Client: The target is a bacterial DUF3568 family protein.

Target sequence: MPKKTFIALALLSVLVTATGCDTSLQVGDKVMGIQSGSFFFTDGTLRTQYKGASFDKTWEACEKTLKDMKALNIVKQKKISSGTMEAVMEGENVTITVEYVERDLTMVAVRIGVSGNNFASSLVHKKVKENLMKR

Starting minibinder: NEEEVEELIKSIKVLILEAGEENEMDPEDIVDVLLEALKNNPEFKKALKEADDEDDIWRIVFRLLIKYDKQNQ

Predicted starting complex, target first:
Amino acid sequence: MPKKTFIALALLSVLVTATGCDTSLQVGDKVMGIQSGSFFFTDGTLRTQYKGASFDKTWEACEKTLKDMKALNIVKQKKISSGTMEAVMEGENVTITVEYVERDLTMVAVRIGVSGNNFASSLVHKKVKENLMKR
Amino acid sequence: NEEEVEELIKSIKVLILEAGEENEMDPEDIVDVLLEALKNNPEFKKALKEADDEDDIWRIVFRLLIKYDKQNQ
């Protein structure tokens, strides 16, 4: 059996257990559909755009993500439509860049370590998206 | 404890390598599988008994992914 089929079956069983949470996304005052675009891993940095999230809300979600994960030595430089956060998380240097693209479309870039780490950056992106959806 | 973490990372390493090599699964999808496996595995949750809250799970998975990357260098 192709291993892609096996992984797809594992994903399907996970989706069945979590589907009720995702399919229950209803428009409330602060509950909106958040969707990430394609992920691009270039020069050690993992980038995507979050549709449905303003720059300020995305910035706040990134701040909460670093706080939730007990990041140390957080240094923030926020401008009107862009900014960076630098911190140490579990002994690794983490840099998060947030950029305004347009209304309700925000770019987030995550770099972990000197050479980058695609899987760990993907985890950070997932936590950021979760924090956007909890609002 | 550290011994439970190392055994878990061996299992995760096999899953990541198989998905990346044969199925060309994107890293973000592999991370989704991993997170949902942890959320739905009562024995894994027991092994993390000393976790104070849900955010400790995210930190533990982050450490696992850092260790995985270092072991494959």
């Amino acid at each position: 059996m192709p291993k892609k089929t096996f992984i797809a079956l594992a994903l399907l069983s996970v989706l069945v257990t979590a589907t009720g949470c995702d399919t229950s996304l209803q428009v409330g005052d602060k509950v909106m559909g958040i969707q990430s675009g394609s992920f691009f891993f270039t020069d050690g940095t993992l980038r995507t755009q979050y549709k449905g999230a303003s720059f300020d809300k995305t910035w706040e979600a990134c701040e909460k993500t670093l706080k939730d994960m007990k990041a140390l030595n957080i240094v923030k430089q926020k401008k009107i439509s862009s900014g960076t956060m630098e911190a140490v998380m579990e002994g690794e240097n983490v840099t998060i860049t947030v950029e305004y693209v347009e209304r309700d479309l925000t770019m987030v870039a995550v770099r972990i370590g000197v050479s980058g780490n695609n899987f760990a950056s993907s985890l950070v992106h997932k936590k950021v998206k979760e924090n956007l959806m909890k609002r | 404890n550290e011994e439970e973490v190392e055994e878990l990372i061996k299992s995760i390493k096999v899953l990541i390598l198989e998905a990346g090599e044969e199925n060309e699964m994107d890293p973000e999808d592999i991370v989704d599988v991993l997170l949902e496996a942890l959320k739905n595995n009562p024995e894994f949750k027991k092994a993390l008994k000393e976790a104070d809250d849900e955010d400790d799970i995210w930190r533990i998975v982050f450490r696992l992914l850092i260790k995985y990357d270092k072991q494959n260098q």

Consultant: Every structure and binding change here is a computed prediction, not a measurement.

Client: What does the binder mutation W58Y do?

Consultant: Predicted affinity increases. On helix 4, tryptophan lies against target L123, K126, K127 and E130. Tyrosine keeps the first three contacts and hydrogen-bonds to E130, so its hydroxyl may suit this charged edge. The binder also shifts, bringing its L8 and S11 onto the target while losing some helix 2 contacts. This becomes the reference, the design that further mutations build on.

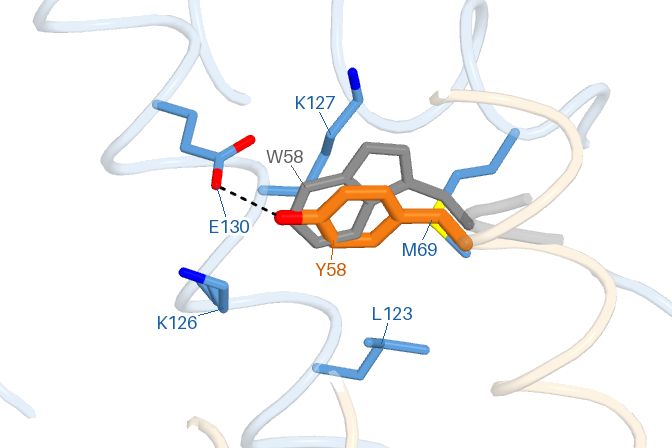
W58Y is shown with the old side chain gray, the new one orange, and target M69, L123, K126, K127 and E130 blue. These views use one predicted model apiece and draw its polar contacts as dashes; the discussion ignores those that don't recur across predictions.

Client: What about I30Y/D55H/R59K/F62H?

Consultant: Predicted binding is greatly reduced, and the binder cannot be placed reliably. In the reference, binder F62 sits among hydrophobic target residues including M69, M89 and I112, while D55 and R59 form salt bridges to target K127 and E90. A smaller, more polar histidine may suit that pocket poorly, but four mutations come together.

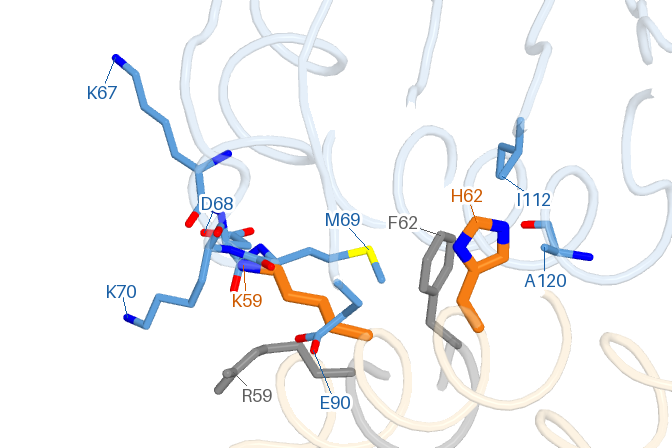
F62H and R59K are overlaid on the reference pose near target M69, K70, E90 and I112.

Client: And E21K alone?

Consultant: Predicted binding is essentially unchanged. This loop position loses its contact with target F41, and binder N23 loses a hydrogen bond to target N118, suggesting both are dispensable. The reference stays.

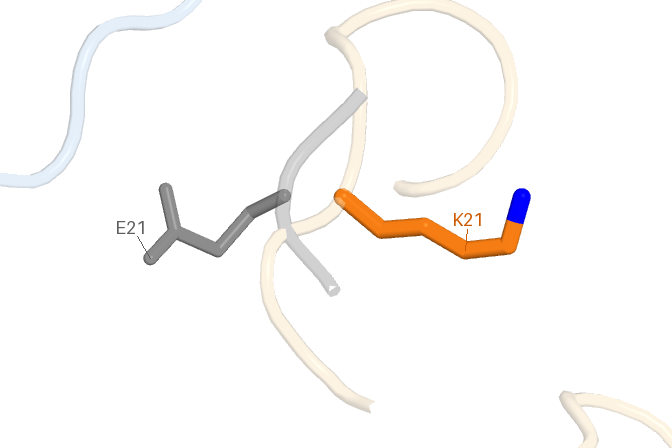
E21K is shown with the old binder overlaid on the new pose and no target residue close enough to draw.

Client: How does L8I/I12M/Y58Q/D69Q fare?

Consultant: It comes out behind in the prediction. Binder Q58 still hydrogen-bonds to target E130 but gives up the ring's packing against L123, K126 and K127. On helix 1, I8 only grazes target L123, and M12 loses target F119. The lost packing plausibly outweighs the new hydrogen bonds from Q69 to target N117 and the G116 backbone.

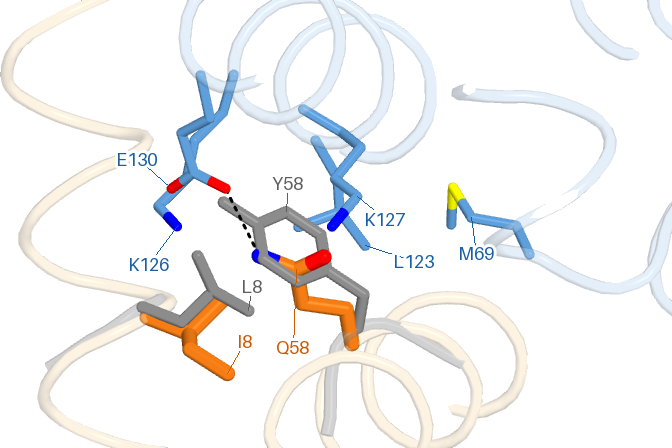
Y58Q and L8I appear beside target L123, K126, K127 and E130.

Client: What happens with L15I/E21K/D53T?

Consultant: Predicted affinity holds about level, so nothing carries forward. On helix 1, I15 meets target F39 and S122 just as leucine does. In the binder's loops, K21 again loses target F41, and position 53 has no lasting contact either way.

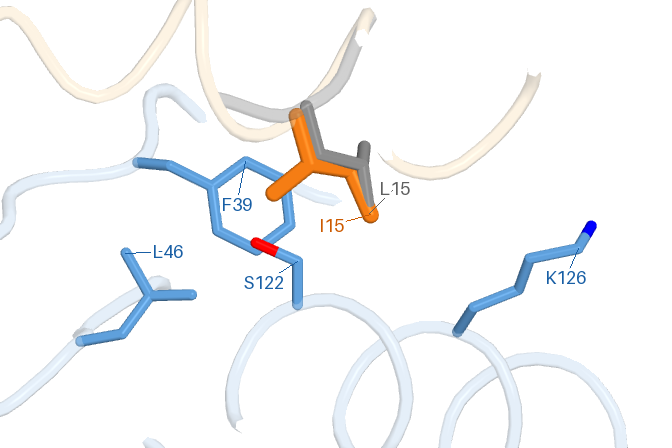
L15I is shown with target F39, L46, S122 and K126.

Client: And I16M/A19K/D55Y/D69T?

Consultant: Predicted affinity decreases sharply, leaving no trustworthy pose. Binder A19 normally rests against target F39, where a long, charged lysine may fit badly, and D55Y removes the charge that pairs with target K127. The other mutations alter residues touching target N117 to F119, so the cause remains open.

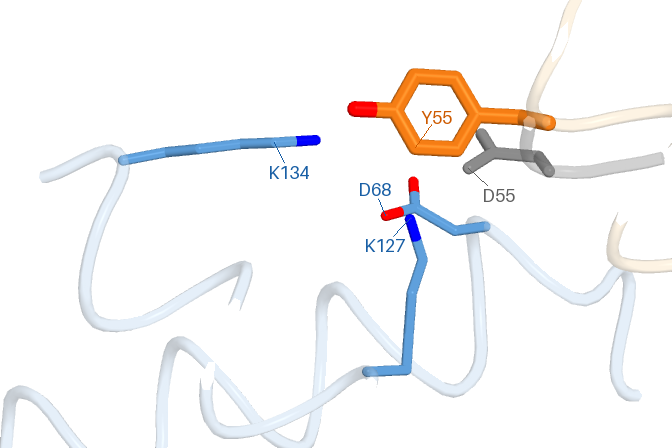
D55Y is overlaid on the reference pose near target D68, K127 and K134.

Client: What does D52E do?

Consultant: The prediction is about the same, and the reference stands. This loop residue keeps its charge and makes no stable target contact at either length.

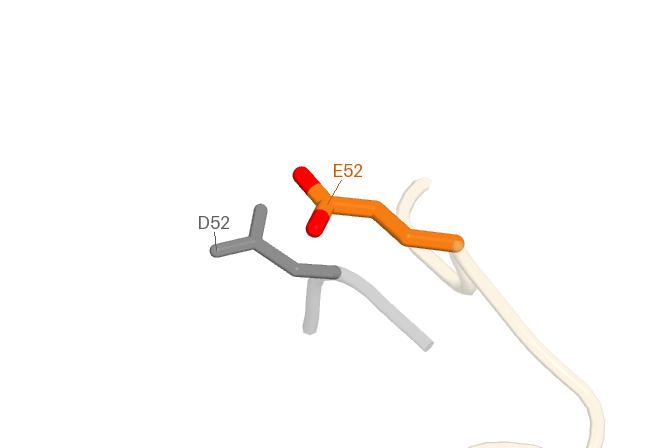
D52E is shown with no target residue near enough to draw.

Client: How about K13F/A19L/E21F/R59W?

Consultant: This step falls far behind in the prediction. Binder W59 still touches target M69 and K70 but cannot form the E90 salt bridge. Position 19 moves from target F39 to F119, and position 21 leaves target F41. The binder shifts, with its L8 and S11 losing their contacts, perhaps because the added bulk unseats helix 1.

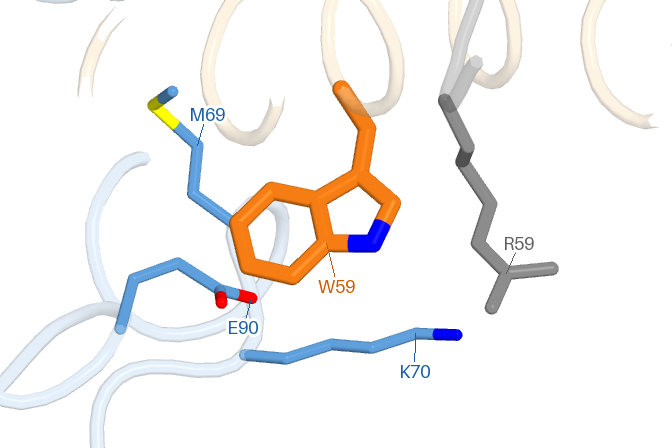
R59W appears near target M69, K70 and E90, with the old binder overlaid on the new pose.

Client: What comes of L15I/D52E/D69H/Q71E?

Consultant: Predicted binding is improved, though the contacts do not explain why. Binder I15 keeps the same partners, H69 on helix 4 lies against target N117 as aspartate does, and E52 and E71 make no lasting contact. Binder R59 even loses its salt bridge to target E90. Earlier neutral steps containing L15I or D52E point tentatively to D69H or Q71E, but neither is isolated. All four join W58Y in the reference.

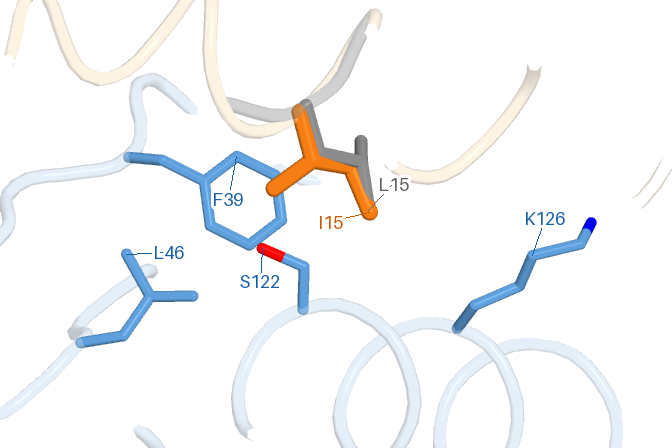
L15I is drawn beside target F39, L46, S122 and K126.

Client: And I16Y/D55H/K70N?

Consultant: It roughly ties in the prediction and is not kept. Binder H55 trades the salt bridge with target K127 for a hydrogen bond, while removing a negative charge beside target D68, effects that may cancel. Y16 loses target S122, and N70 loses the salt bridge to target E92. Neither bridge seems essential here.

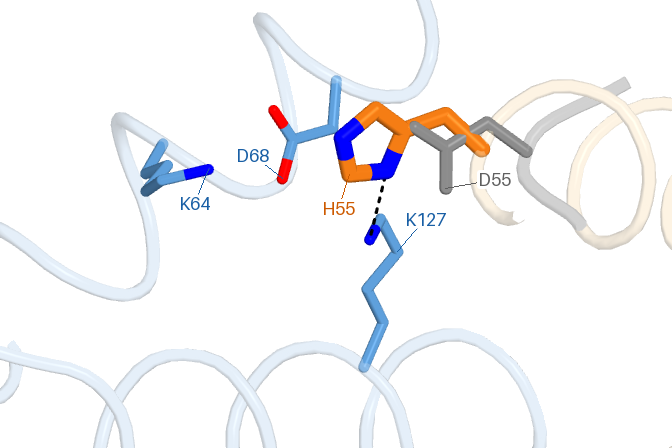
D55H is shown with target K64, D68 and K127.

Client: What about A19L/R59A/R63G/I66F?

Consultant: There is a large decrease in predicted affinity, with no dependable placement of the binder. Helix 4 loses two arginines that cover target M69, K70 and E90, and glycine may weaken the helix itself. Larger residues at binder positions 19 and 66 could also crowd target F39 and E92.

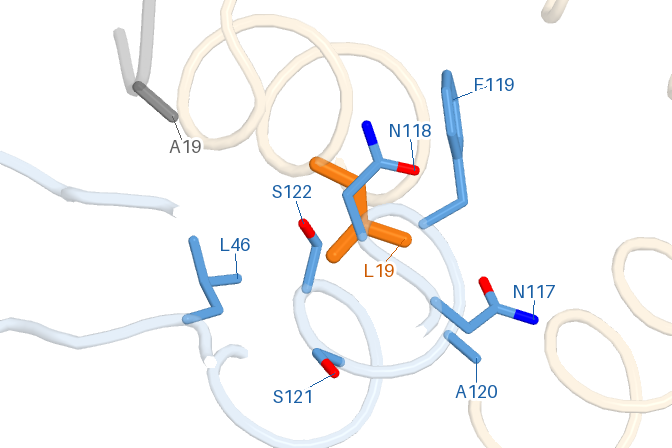
A19L is overlaid on the reference pose near target L46, N118, F119 and S122.

Client: How does L8V/D55E/Y58F/R59L compare?

Consultant: Predicted binding is reduced. Binder F58 preserves the ring's packing but lacks the hydroxyl that bonds to target E130, and the shorter V8 no longer reaches target L123. E55 keeps its salt bridge and L59 its packing, so positions 8 and 58 are the likelier causes.

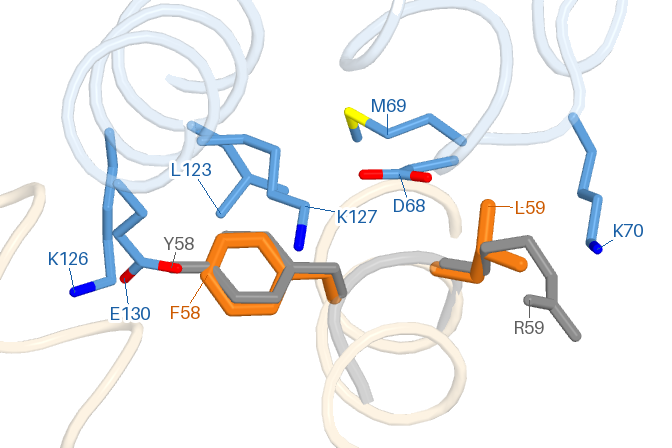
Y58F and R59L appear near target M69, K70, L123 and E130, with the old binder overlaid on the new pose.

Client: And R59I by itself?

Consultant: Predicted affinity hardly moves. Isoleucine covers target M69 and K70 as arginine does, without placing a positive charge next to that lysine. The charge therefore looks optional here, although the reference keeps R59.

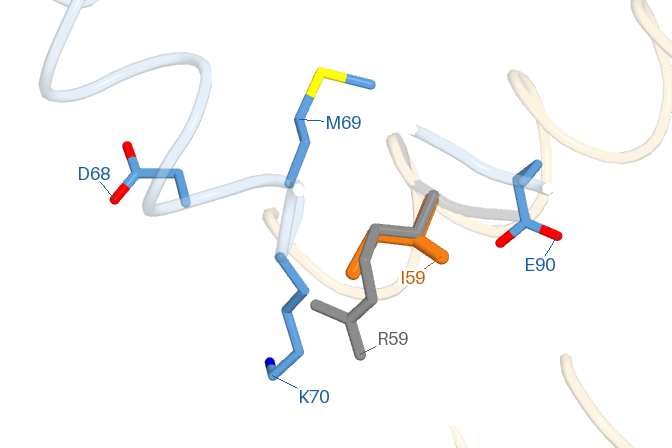
R59I appears near target D68, M69, K70 and E90, with the old binder overlaid on the new pose.

Client: What does I15F/R59K/I66L/H69R give?

Consultant: It trails the reference in the prediction. Binder F15 keeps target F39 but exchanges S122 for K126, and its helix neighbours I12 and I16 lose contacts, suggesting the ring disturbs the fit of helix 1. K59 also loses target M69. The gains, including a hydrogen bond from R69 to the target G116 backbone, apparently do not compensate.

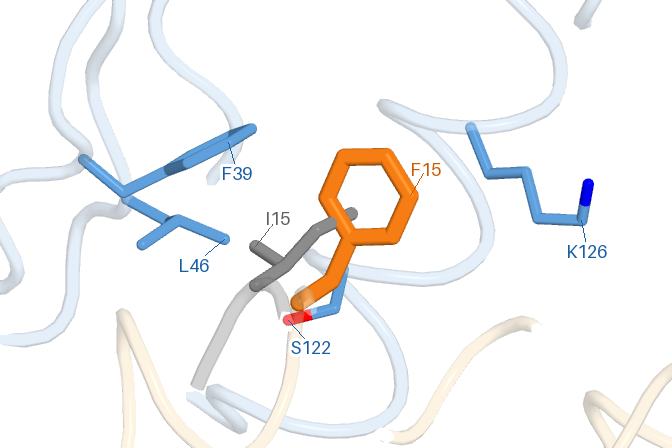
I15F is shown with target F39, L46, S122 and K126.

Client: How about E22P/I30Y/F62W?

Consultant: This step comes out ahead in the prediction. Binder W62 keeps all of phenylalanine's partners, reaches target E92 and V94, and hydrogen-bonds to the target M89 backbone, which a phenyl ring cannot do. Y30 on helix 2 stays on target F119, and P22 in the loop has no steady partner. A better-filled pocket is a plausible explanation, though F62W is not isolated. All three enter the reference.

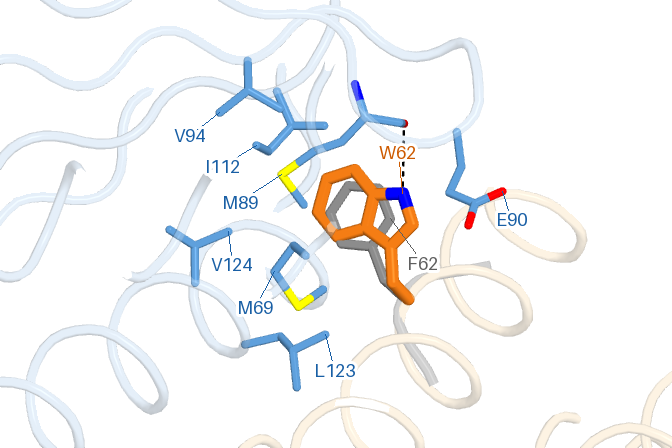
F62W is shown among target M69, M89, E90, V94, I112, L123 and V124.

Client: And I12A/E21K/V61A/W62F?

Consultant: Predicted affinity drops steeply. Binder A12 loses target F119, S122 and L123, while F62 gives up tryptophan's extra reach and backbone hydrogen bond. A61 still touches target L123, but the pose shifts and binder L8 and S11 disengage. Since E21K alone is neutral and earlier references manage with F62, the two alanines may add to the loss by removing hydrophobic support.

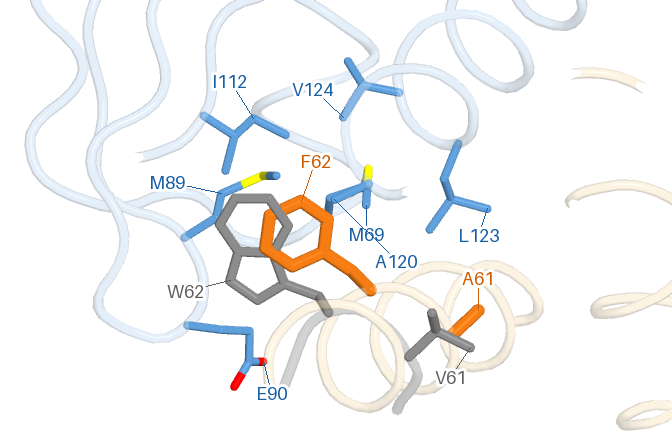
W62F and V61A are drawn with target M69, M89, I112, A120 and L123.

Client: What happens with D53T/V61L/R63K?

Consultant: Predicted binding is reduced. Binder K63 still touches target E90, but both it and R59 lose their salt bridges to that residue. L61 stays on target L123, while binder L65 loses target A120. Weaker charge pairing or altered packing along helix 4 could be responsible, as T53 has no stable target contact.

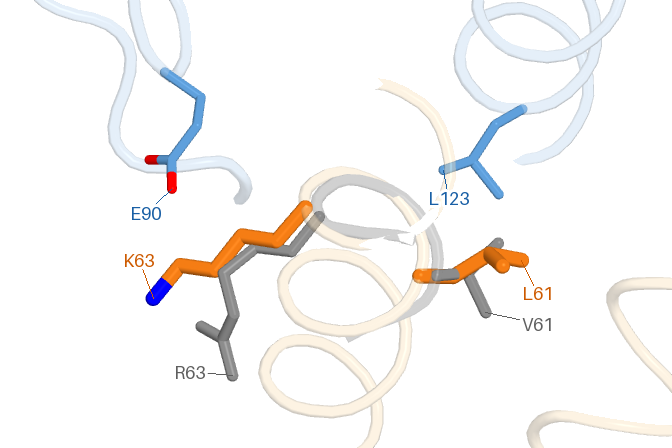
R63K and V61L appear near target E90 and L123, with the old binder overlaid on the new pose.

Client: Which design is best overall?

Consultant: The one carrying L15I/E22P/I30Y/D52E/W58Y/F62W/D69H/Q71E, which comes out far ahead of the start in the prediction and has a confidently modelled interface.

Its sequence is: NEEEVEELIKSIKVIILEAGEPNEMDPEDYVDVLLEALKNNPEFKKALKEAEDEDDIYRIVWRLLIKYHKENQ

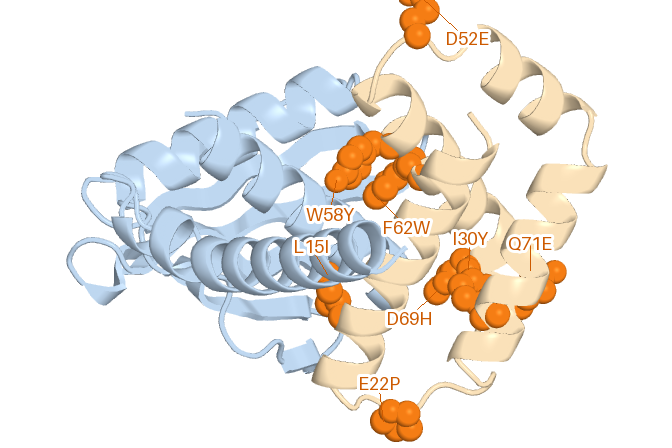
The whole final complex shows the target in pale blue and the binder in pale orange, with side chains that differ from the start as orange spheres.

Client: What does this target want from a binder?

Consultant: The predictions favor a hydrophobic centre with polar partners around it. On binder helix 4, that means a large aromatic at 62, preferably tryptophan, in the pocket around target M69, M89, V94 and I112. At 58 they favor tyrosine, which both covers target L123 and hydrogen-bonds to E130. Aliphatic residues at binder positions 8, 12, 15, 61 and 65 cover the target surface formed by F39, F119, S122 and L123.

At the edges, the favored design has R63 paired with target E90, H69 against target N117, and a small alanine at 19 beside target F39. Binder position 59 accepts isoleucine as well as arginine, and loop positions 21 and 52 tolerate the single mutations tried.

What to avoid is less certain, because it rests on combined mutations. The predictions lean against histidine at 62, losing the ring or hydroxyl at 58, shrinking 8 or 12, adding bulk at 15 or 19, and replacing V61 or R63.